Exploring a nanobody interface through mutation

The target is a bacterial DUF4160 domain-containing protein.

Target sequence: MPKVSEFLGISVYVYYEDHPPPHFHVVYSGDEAVILIDHLRVTRGRLPPRVFGLVLEWAFQHRLELGEVWRQAQAFEPLTRIPPLE

Starting nanobody, numbered sequentially along the chain: EVQLVESGGGLVQAGGSLRLSCAASGFTVRTALMGWYRQAPGKQRVVVASITRGGSTGYSNSVKGRFTISRDNAKNTVYLQMNSLKPEDTAVYYCAKLDYYGSDWDNDTKFYWGQGTQVTVSS

Here is the predicted structure of the unmutated complex.
């Protein structure tokens, strides 16, 4: 699984050739969520409330980078790493 | 009812400065994840700056070092100080609030947007 960022025990992944709409995966301990890039809405899974807040803060900052990484994944290109939560 | 009203946009020469304001009502800015986005003609709306509930700030690479987000809790207002402006900064700037909900059963989100304020930077 291509990991595109990691911070505070949270891992963020974007998969090659995944189905639209554009999304990313978040793993924290035993929890996982799938989040849409454009709306930052959870479509599958869930995260503890504090972790969800941290992920949304990070994604809110990096929405453009997430979109580019999604494009890279759809084009089967090397994925750009996204900076961790500041 | 959540409302966000941007102001402070205008025409400015390259190298100049502007300060945008986002007056908020229906919630307290101190307890919200707030940000500034911008949309250039023909482009998608992209993040410029963000401020967390705890006051931590983040910036896109294109504005880091030139723009500063801040908030005034007494006025319930979020600001974007824009220095060293470039023609590439020309866009409609939007104030944004991101709400999220966490529970044992669900995580949910909602964006709120202001009407936008035009910033035009001439060369």
């Amino acid at each position: 699984m291509p990991k595109v960022s990691e911070f505070l025990g949270i891992s963020v992944y974007v998969y090659y050739e995944d189905h639209p709409p554009p999304h990313f995966h978040v793993v924290y301990s035993g929890d996982e969520a799938v989040i849409l890039i454009d709306h930052l809405r959870v479509t599958r899974g869930r995260l503890p409330p504090r972790v969800f807040g941290l992920v949304l803060e990070w994604a809110f900052q990096h929405r453009l980078e997430l979109g580019e990484v999604w494009r890279q994944a759809q084009a089967f290109e090397p994925l750009t790493r996204i900076p961790p939560l500041e | 009812e959540v409302q966000l009203v941007e102001s402070g946009g205008g025409l400015v020469q390259a190298g100049g400065s502007l300060r945008l304001s986002c007056a908020a009502s229906g919630f307290t800015v101190r307890t919200a994840l707030m940000g500034w986005y911008r949309q250039a003609p023909g482009k998608q709306r992209v993040v410029v700056a963000s401020i967390t509930r705890g006051g931590s700030t983040g910036y896109s690479n294109s504005v880091k070092g030139r723009f500063t987000i801040s908030r005034d809790n007494a006025k319930n207002t979020v600001y974007l100080q824009m220095n060293s402006l470039k023609p590439e900064d020309t866009a409609v700037y939007y104030c944004a609030k991101l709400d999220y909900y966490g529970s044992d059963w669900d995580n949910d989100t909602k964006f709120y947007w202001g009407q936008g304020t035009q910033v035009t930077v001439s060369s």

All structures here are computed, so read every effect on binding as a prediction rather than a measurement.

What happens when the binder changes S to T at position 50, in CDR2, and W to D at position 105, in CDR3?

Result: The variant outperforms the starting design in silico. The start has no reliable placement on the target, but now T50 rests against target F60 and D105 grazes target R46. Either threonine's extra methyl group or the removal of a bulky tryptophan could be responsible. Both mutations enter the template, the best design so far, on which further variants are built.

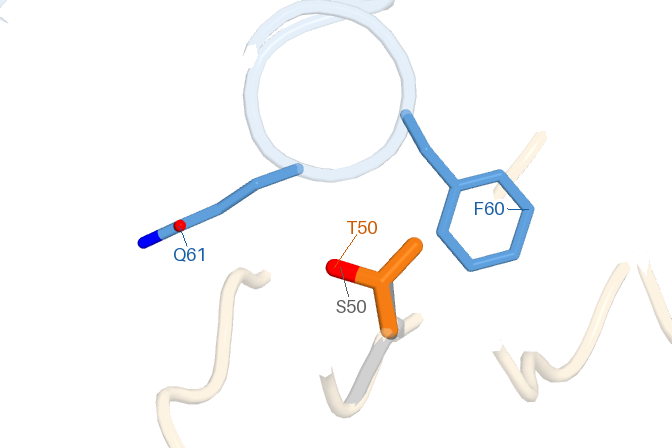
S to T at position 50 near target F60 and Q61, with the old binder overlaid on the new pose (old side chain gray, new orange, target blue). Each close-up shows one of several predicted models, with close polar atoms joined by dashes; the description keeps to bonds found in a majority of the models.

How does the template respond to T to H at position 50 and F to S at position 111, in CDR3?

Result: This variant scores far below the template and has no dependable pose. Binder T50 and F111 both lie against target F60, and F111 also meets target H39. Histidine may crowd one contact while the small, polar serine gives up the others.

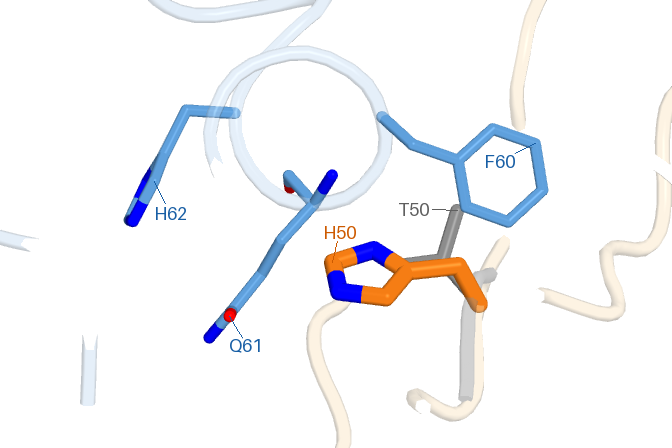
T to H at position 50, overlaid on the template pose near target F60, Q61 and H62.

What about G to E at position 58, in CDR2, with L to I at position 98 and D to R at positions 104 and 105, in CDR3?

Result: The set is predicted to be very harmful, leaving the binder's placement uncertain. In the template, G58 skims target Q61, L98 presses on target F60, D104 makes a backbone hydrogen bond to target R46, and D105 lies nearby. Replacing two acids with arginines beside that positive residue plausibly causes repulsion, though the other mutations may contribute.

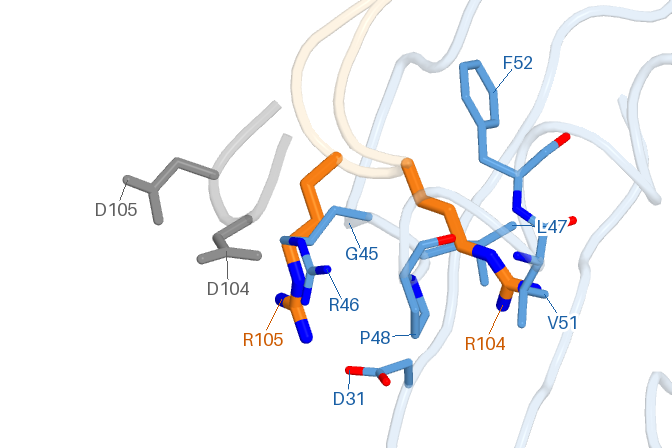
D to R at positions 104 and 105, overlaid on the template pose near target R46, L47 and F52.

What follows from L to I at position 33 and G to E at position 35, in CDR1, plus D to P at position 104 and D to N at position 105?

Result: The variant underperforms badly in silico, with no trustworthy pose. Template L33 contacts target E57 and F60, and G35 sits at the edge of that ring, where a glutamate might bury a charge. The CDR3 mutations also remove both acids near target R46, so there are several possible causes.

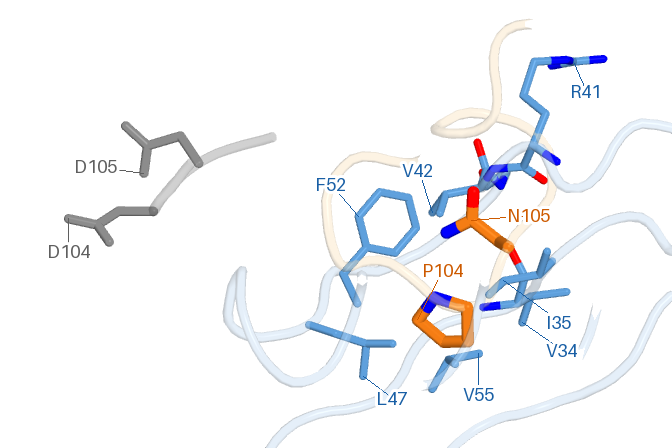
D to P at position 104 and D to N at position 105, overlaid on the template pose near target V42, L47 and F52.

How does CDR3 take S to W at position 103 and D to F at position 108?

Result: The pair scores below the template. Binder S103 only brushes target R46 and P49, as D108 does target F52. Large aromatic rings could in principle extend such light contacts, but the variant cannot be placed reliably, suggesting that at least one ring fits poorly.

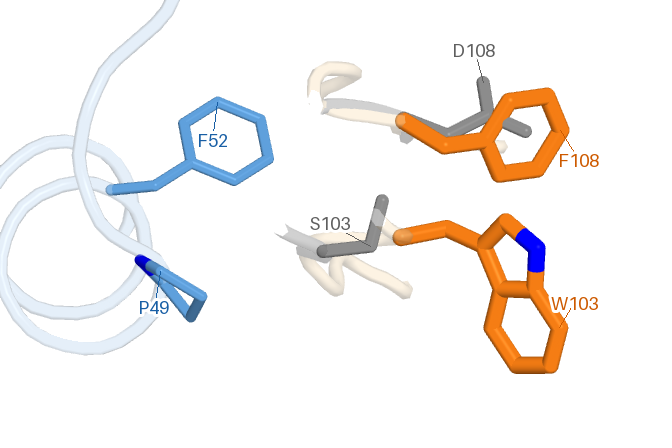
S to W at position 103 and D to F at position 108, with target P49 and F52.

What does T to I at position 52, in CDR2, do on its own?

Result: It is predicted to be helpful and joins the template. Threonine scarcely reaches target E57 and Q61, whereas isoleucine settles against both, probably because even polar side chains have carbon stems that a nonpolar group can cover. Two hydrogen bonds also appear: one from binder framework residue Y37 to target R63, and a backbone bond between binder R53 and target E57.

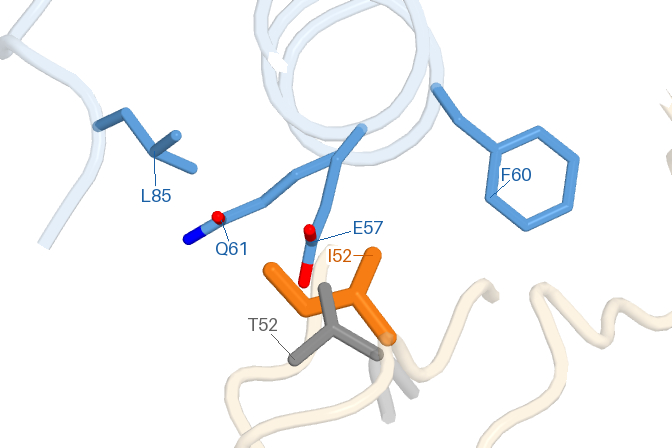
T to I at position 52, with target E57, F60, Q61 and L85.

What is the effect of G to P at position 54 and Y to H at position 59, in CDR2, with Y to R at position 100 and D to E at position 108, in CDR3?

Result: The variant scores far below the template. Binder Y100 covers target F52, G53 and L56, while R100 instead forms a salt bridge with target E57. Binder P54 loses a faint contact with E57, and positions 59 and 108 stay peripheral. Elsewhere, despite some new packing, binder R53 loses its backbone bond and T109 loosens from target F52. The salt bridge seems insufficient compensation, although no mutation is tested alone.

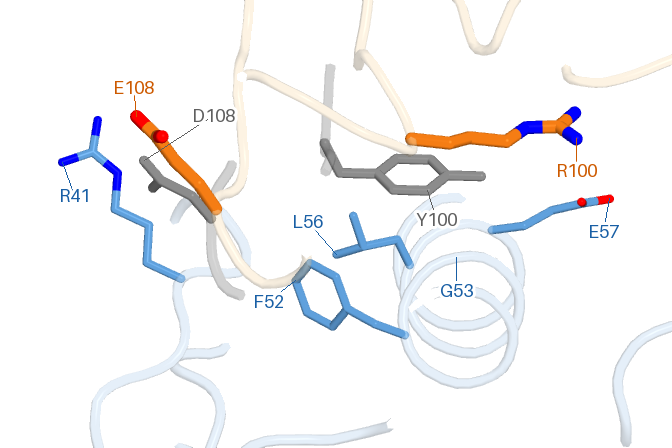
Y to R at position 100 and D to E at position 108, with target F52, G53, L56 and E57.

Does D to E at position 104 make a difference?

Result: It scores about level with the template, which keeps its aspartate. D104 touches target R46 only lightly in the current template, and the longer E104, with the same charge, makes a backbone hydrogen bond to it. That gain may be offset because binder Y37 lets go of target R63 and binder R53 loses its backbone bond to target E57.

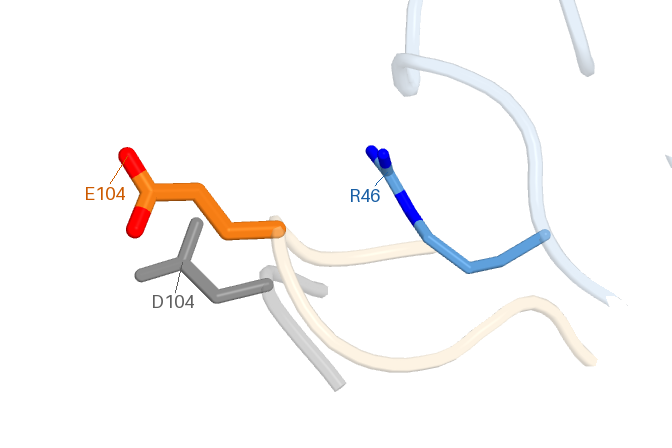
D to E at position 104, with target R46.

How does the binder fare with G to P at position 35, S to D at position 56, Y to F at position 100 and S to G at position 103?

Result: It underperforms by a wide margin in silico and lacks a reliable pose. Template G35 and S56 graze target F60 and Q61 respectively, and S103 has no stable partner. Phenylalanine keeps the ring that covers target F52, G53 and L56 but drops its hydroxyl. Proline might distort the backbone, yet the contacts do not identify a cause.

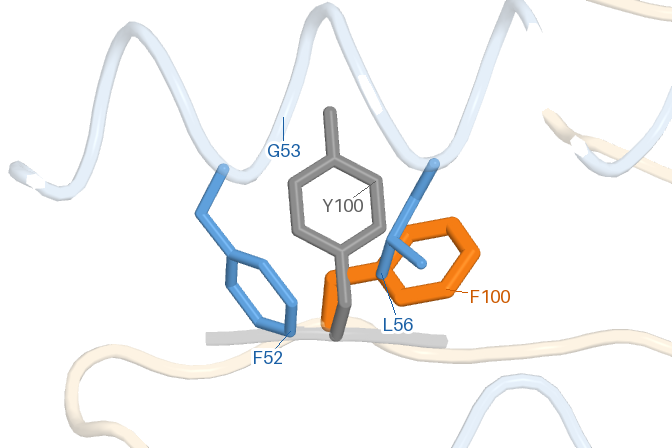
Y to F at position 100, overlaid on the template pose near target F52, G53 and L56.

What if the only mutation is F to V at position 111?

Result: It is predicted to be harmful. Binder F111 lies against target H39 and F60, while V111 makes no lasting contact. Valine is also hydrophobic, so this position appears to need the reach or flat face of the ring.

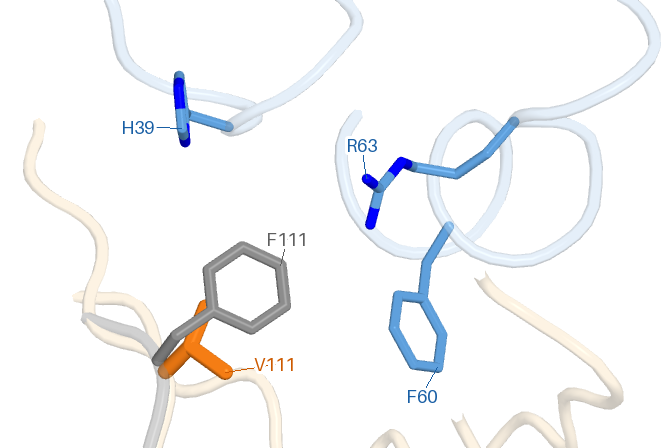
F to V at position 111, with target H39, F60 and R63.

What comes of R to M at position 53, L to Y at position 98, Y to Q at position 100 and G to A at position 102?

Result: The combination scores far below the template, and its placement is unresolved. In the template, R53 bonds to target E57, L98 fits against target L40 and F60, Y100 covers the patch around target G53, and G102 skims target P49 and F52. A lost positive charge, crowding at position 98 or the missing ring at position 100 could each matter; alanine's effect cannot be separated.

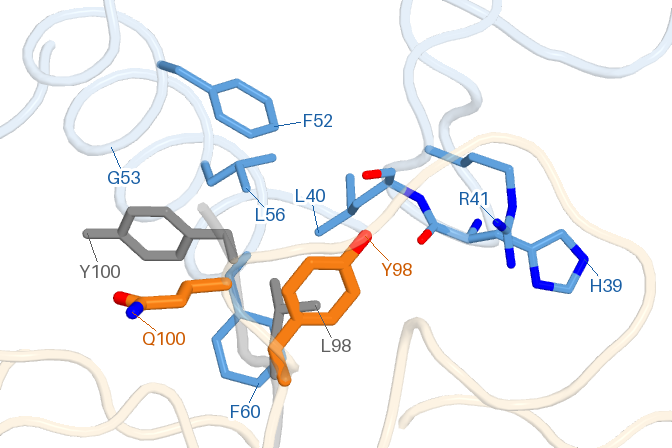
L to Y at position 98 and Y to Q at position 100, overlaid on the template pose near target L40, F52, L56 and F60.

What happens with T to S at position 50, which restores the starting residue?

Result: The mutation is predicted to be harmless but offers no clear gain, so the template stands. Serine still rests on target F60. Binder T57 gains a backbone hydrogen bond to target Q61 as binder R53 loses its bond to target E57. The methyl group looks dispensable here, hinting that W to D at position 105 drove the first improvement.

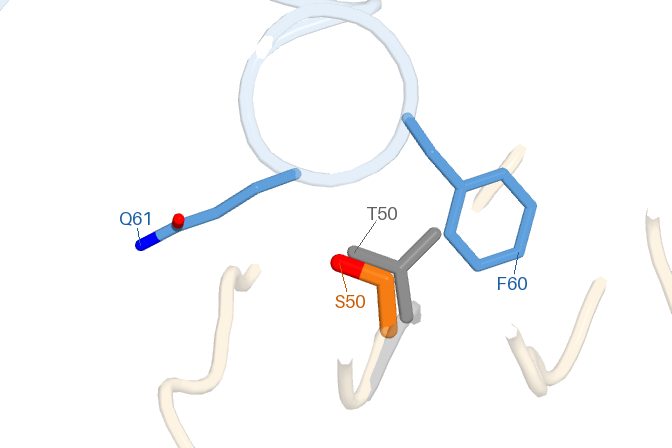
T to S at position 50, with target F60 and Q61.

How do I to S at position 52 and S to D at position 103 compare with the template?

Result: Together they underperform heavily in silico. Binder S52 still meets target E57 but no longer covers Q61, and D103 merely brushes target L47 and P49. Although binder T50 picks up target Q61, both hydrogen bonds that arrived with isoleucine disappear. This fits a preference for nonpolar bulk at position 52, though the new acid may share the blame.

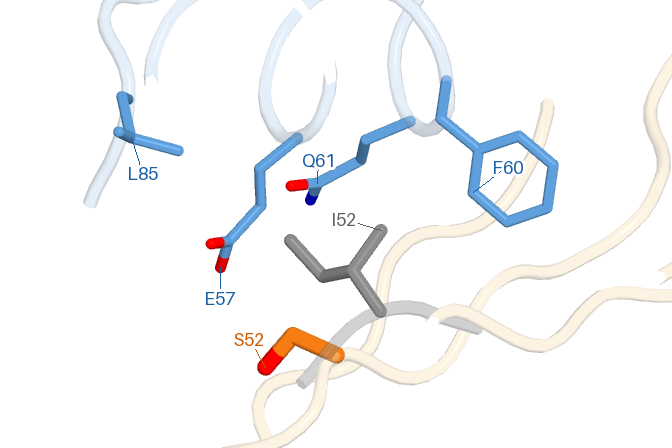
I to S at position 52, with target E57, F60, Q61 and L85.

What about T to I at position 50, I to Q at position 52, Y to Q at position 100 and G to Y at position 102?

Result: These mutations are predicted to be very harmful, and no credible pose emerges. Flexible, polar glutamines replace binder I52, which covers target E57 and Q61, and Y100, which covers target F52, G53 and L56. Meanwhile, larger residues at positions 50 and 102 may crowd target F60 and P49 respectively.

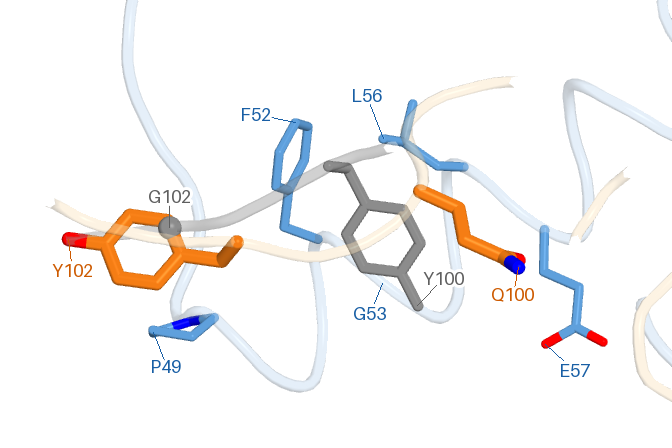
Y to Q at position 100 and G to Y at position 102, overlaid on the template pose near target P49, F52, G53 and L56.

What is the outcome of T to S at position 50, S to G at position 56, G to A at position 102 and D to I at position 108?

Result: The variant scores above the template and replaces it, carrying all four mutations forward. Binder S50 stays against target F60 and adds a hydrogen bond to its backbone. A102 nestles against target P49 and F52, which glycine hardly reaches, so its methyl may fill a small gap. Binder G56 and I108 remain marginal contacts of target Q61 and F52 respectively, while T57 gains a backbone bond to Q61. Serine alone is neutral, so the benefit probably involves the other mutations.

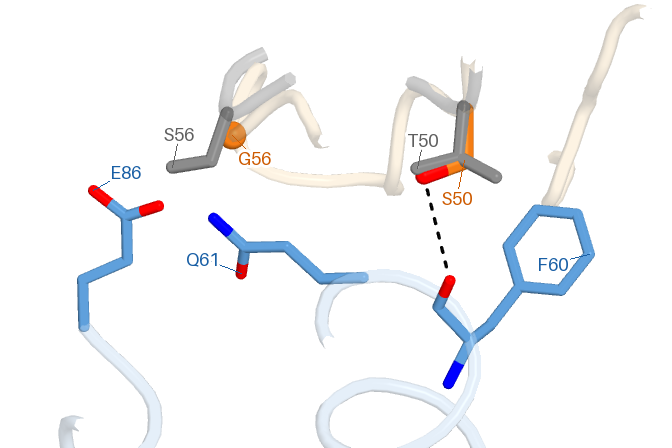
T to S at position 50 and S to G at position 56, with target F60, Q61 and E86.

What does D to E at position 104 do in this template?

Result: It scores about the same and is not adopted. Both acids make a backbone hydrogen bond to target R46, so the extra length seems to add little.

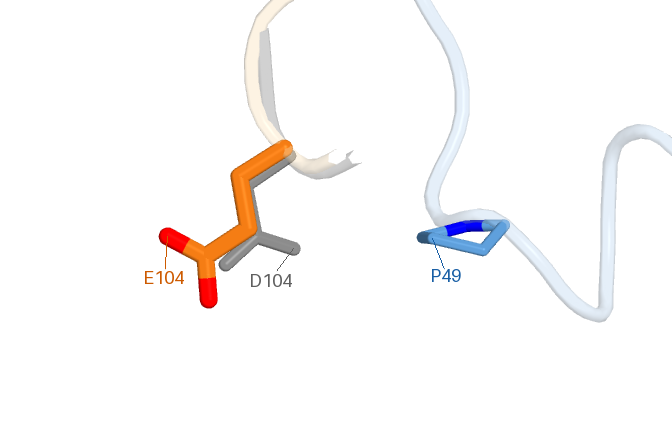
D to E at position 104, with target P49.

The best design overall differs from the start by I52, G56, A102, D105 and I108. It far outperforms the start in silico, although its predicted interface carries only moderate confidence.

Its sequence is: EVQLVESGGGLVQAGGSLRLSCAASGFTVRTALMGWYRQAPGKQRVVVASIIRGGGTGYSNSVKGRFTISRDNAKNTVYLQMNSLKPEDTAVYYCAKLDYYASDDDNITKFYWGQGTQVTVSS

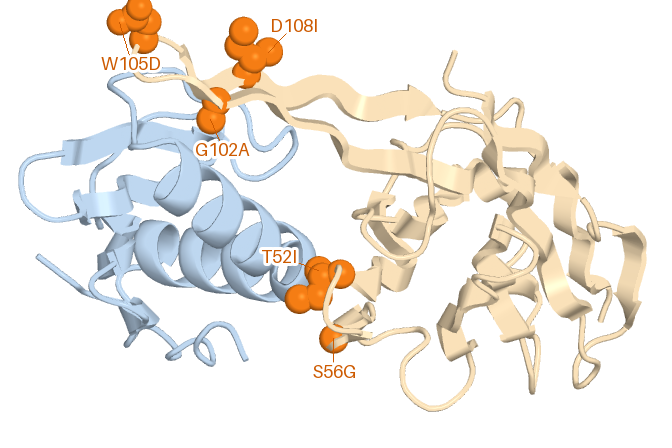
The whole final complex, with the target pale blue, the binder pale orange and side chains that differ from the start as orange spheres.

For this target, the predictions favor a binder that covers the helical surface from P49 to L64 and the neighboring loops. Target F60 is surrounded by binder L33, S50, L98 and F111. A small hydroxyl side chain suits position 50, and phenylalanine is preferred to valine at 111. Around target F52, the favored binder has aromatic Y100 and small A102, though neither is tested alone, while N107 and T109 hydrogen bond to the backbone of target L47 and L40 respectively.

At target E57 and Q61, the predictions favor nonpolar isoleucine at binder position 52, supported by backbone bonds from R53 and T57 and a salt bridge from R53 to E57. Binder framework residue V47 covers target R63 and L64, and either acid serves at position 104 beside target R46.

The clearest thing to avoid is shrinking binder F111. With less certainty, because the mutations come in groups, the predictions also disfavor polar residues at 52, replacing Y100, bulky residues at 50, glutamate or proline at 35, and arginines facing target R46.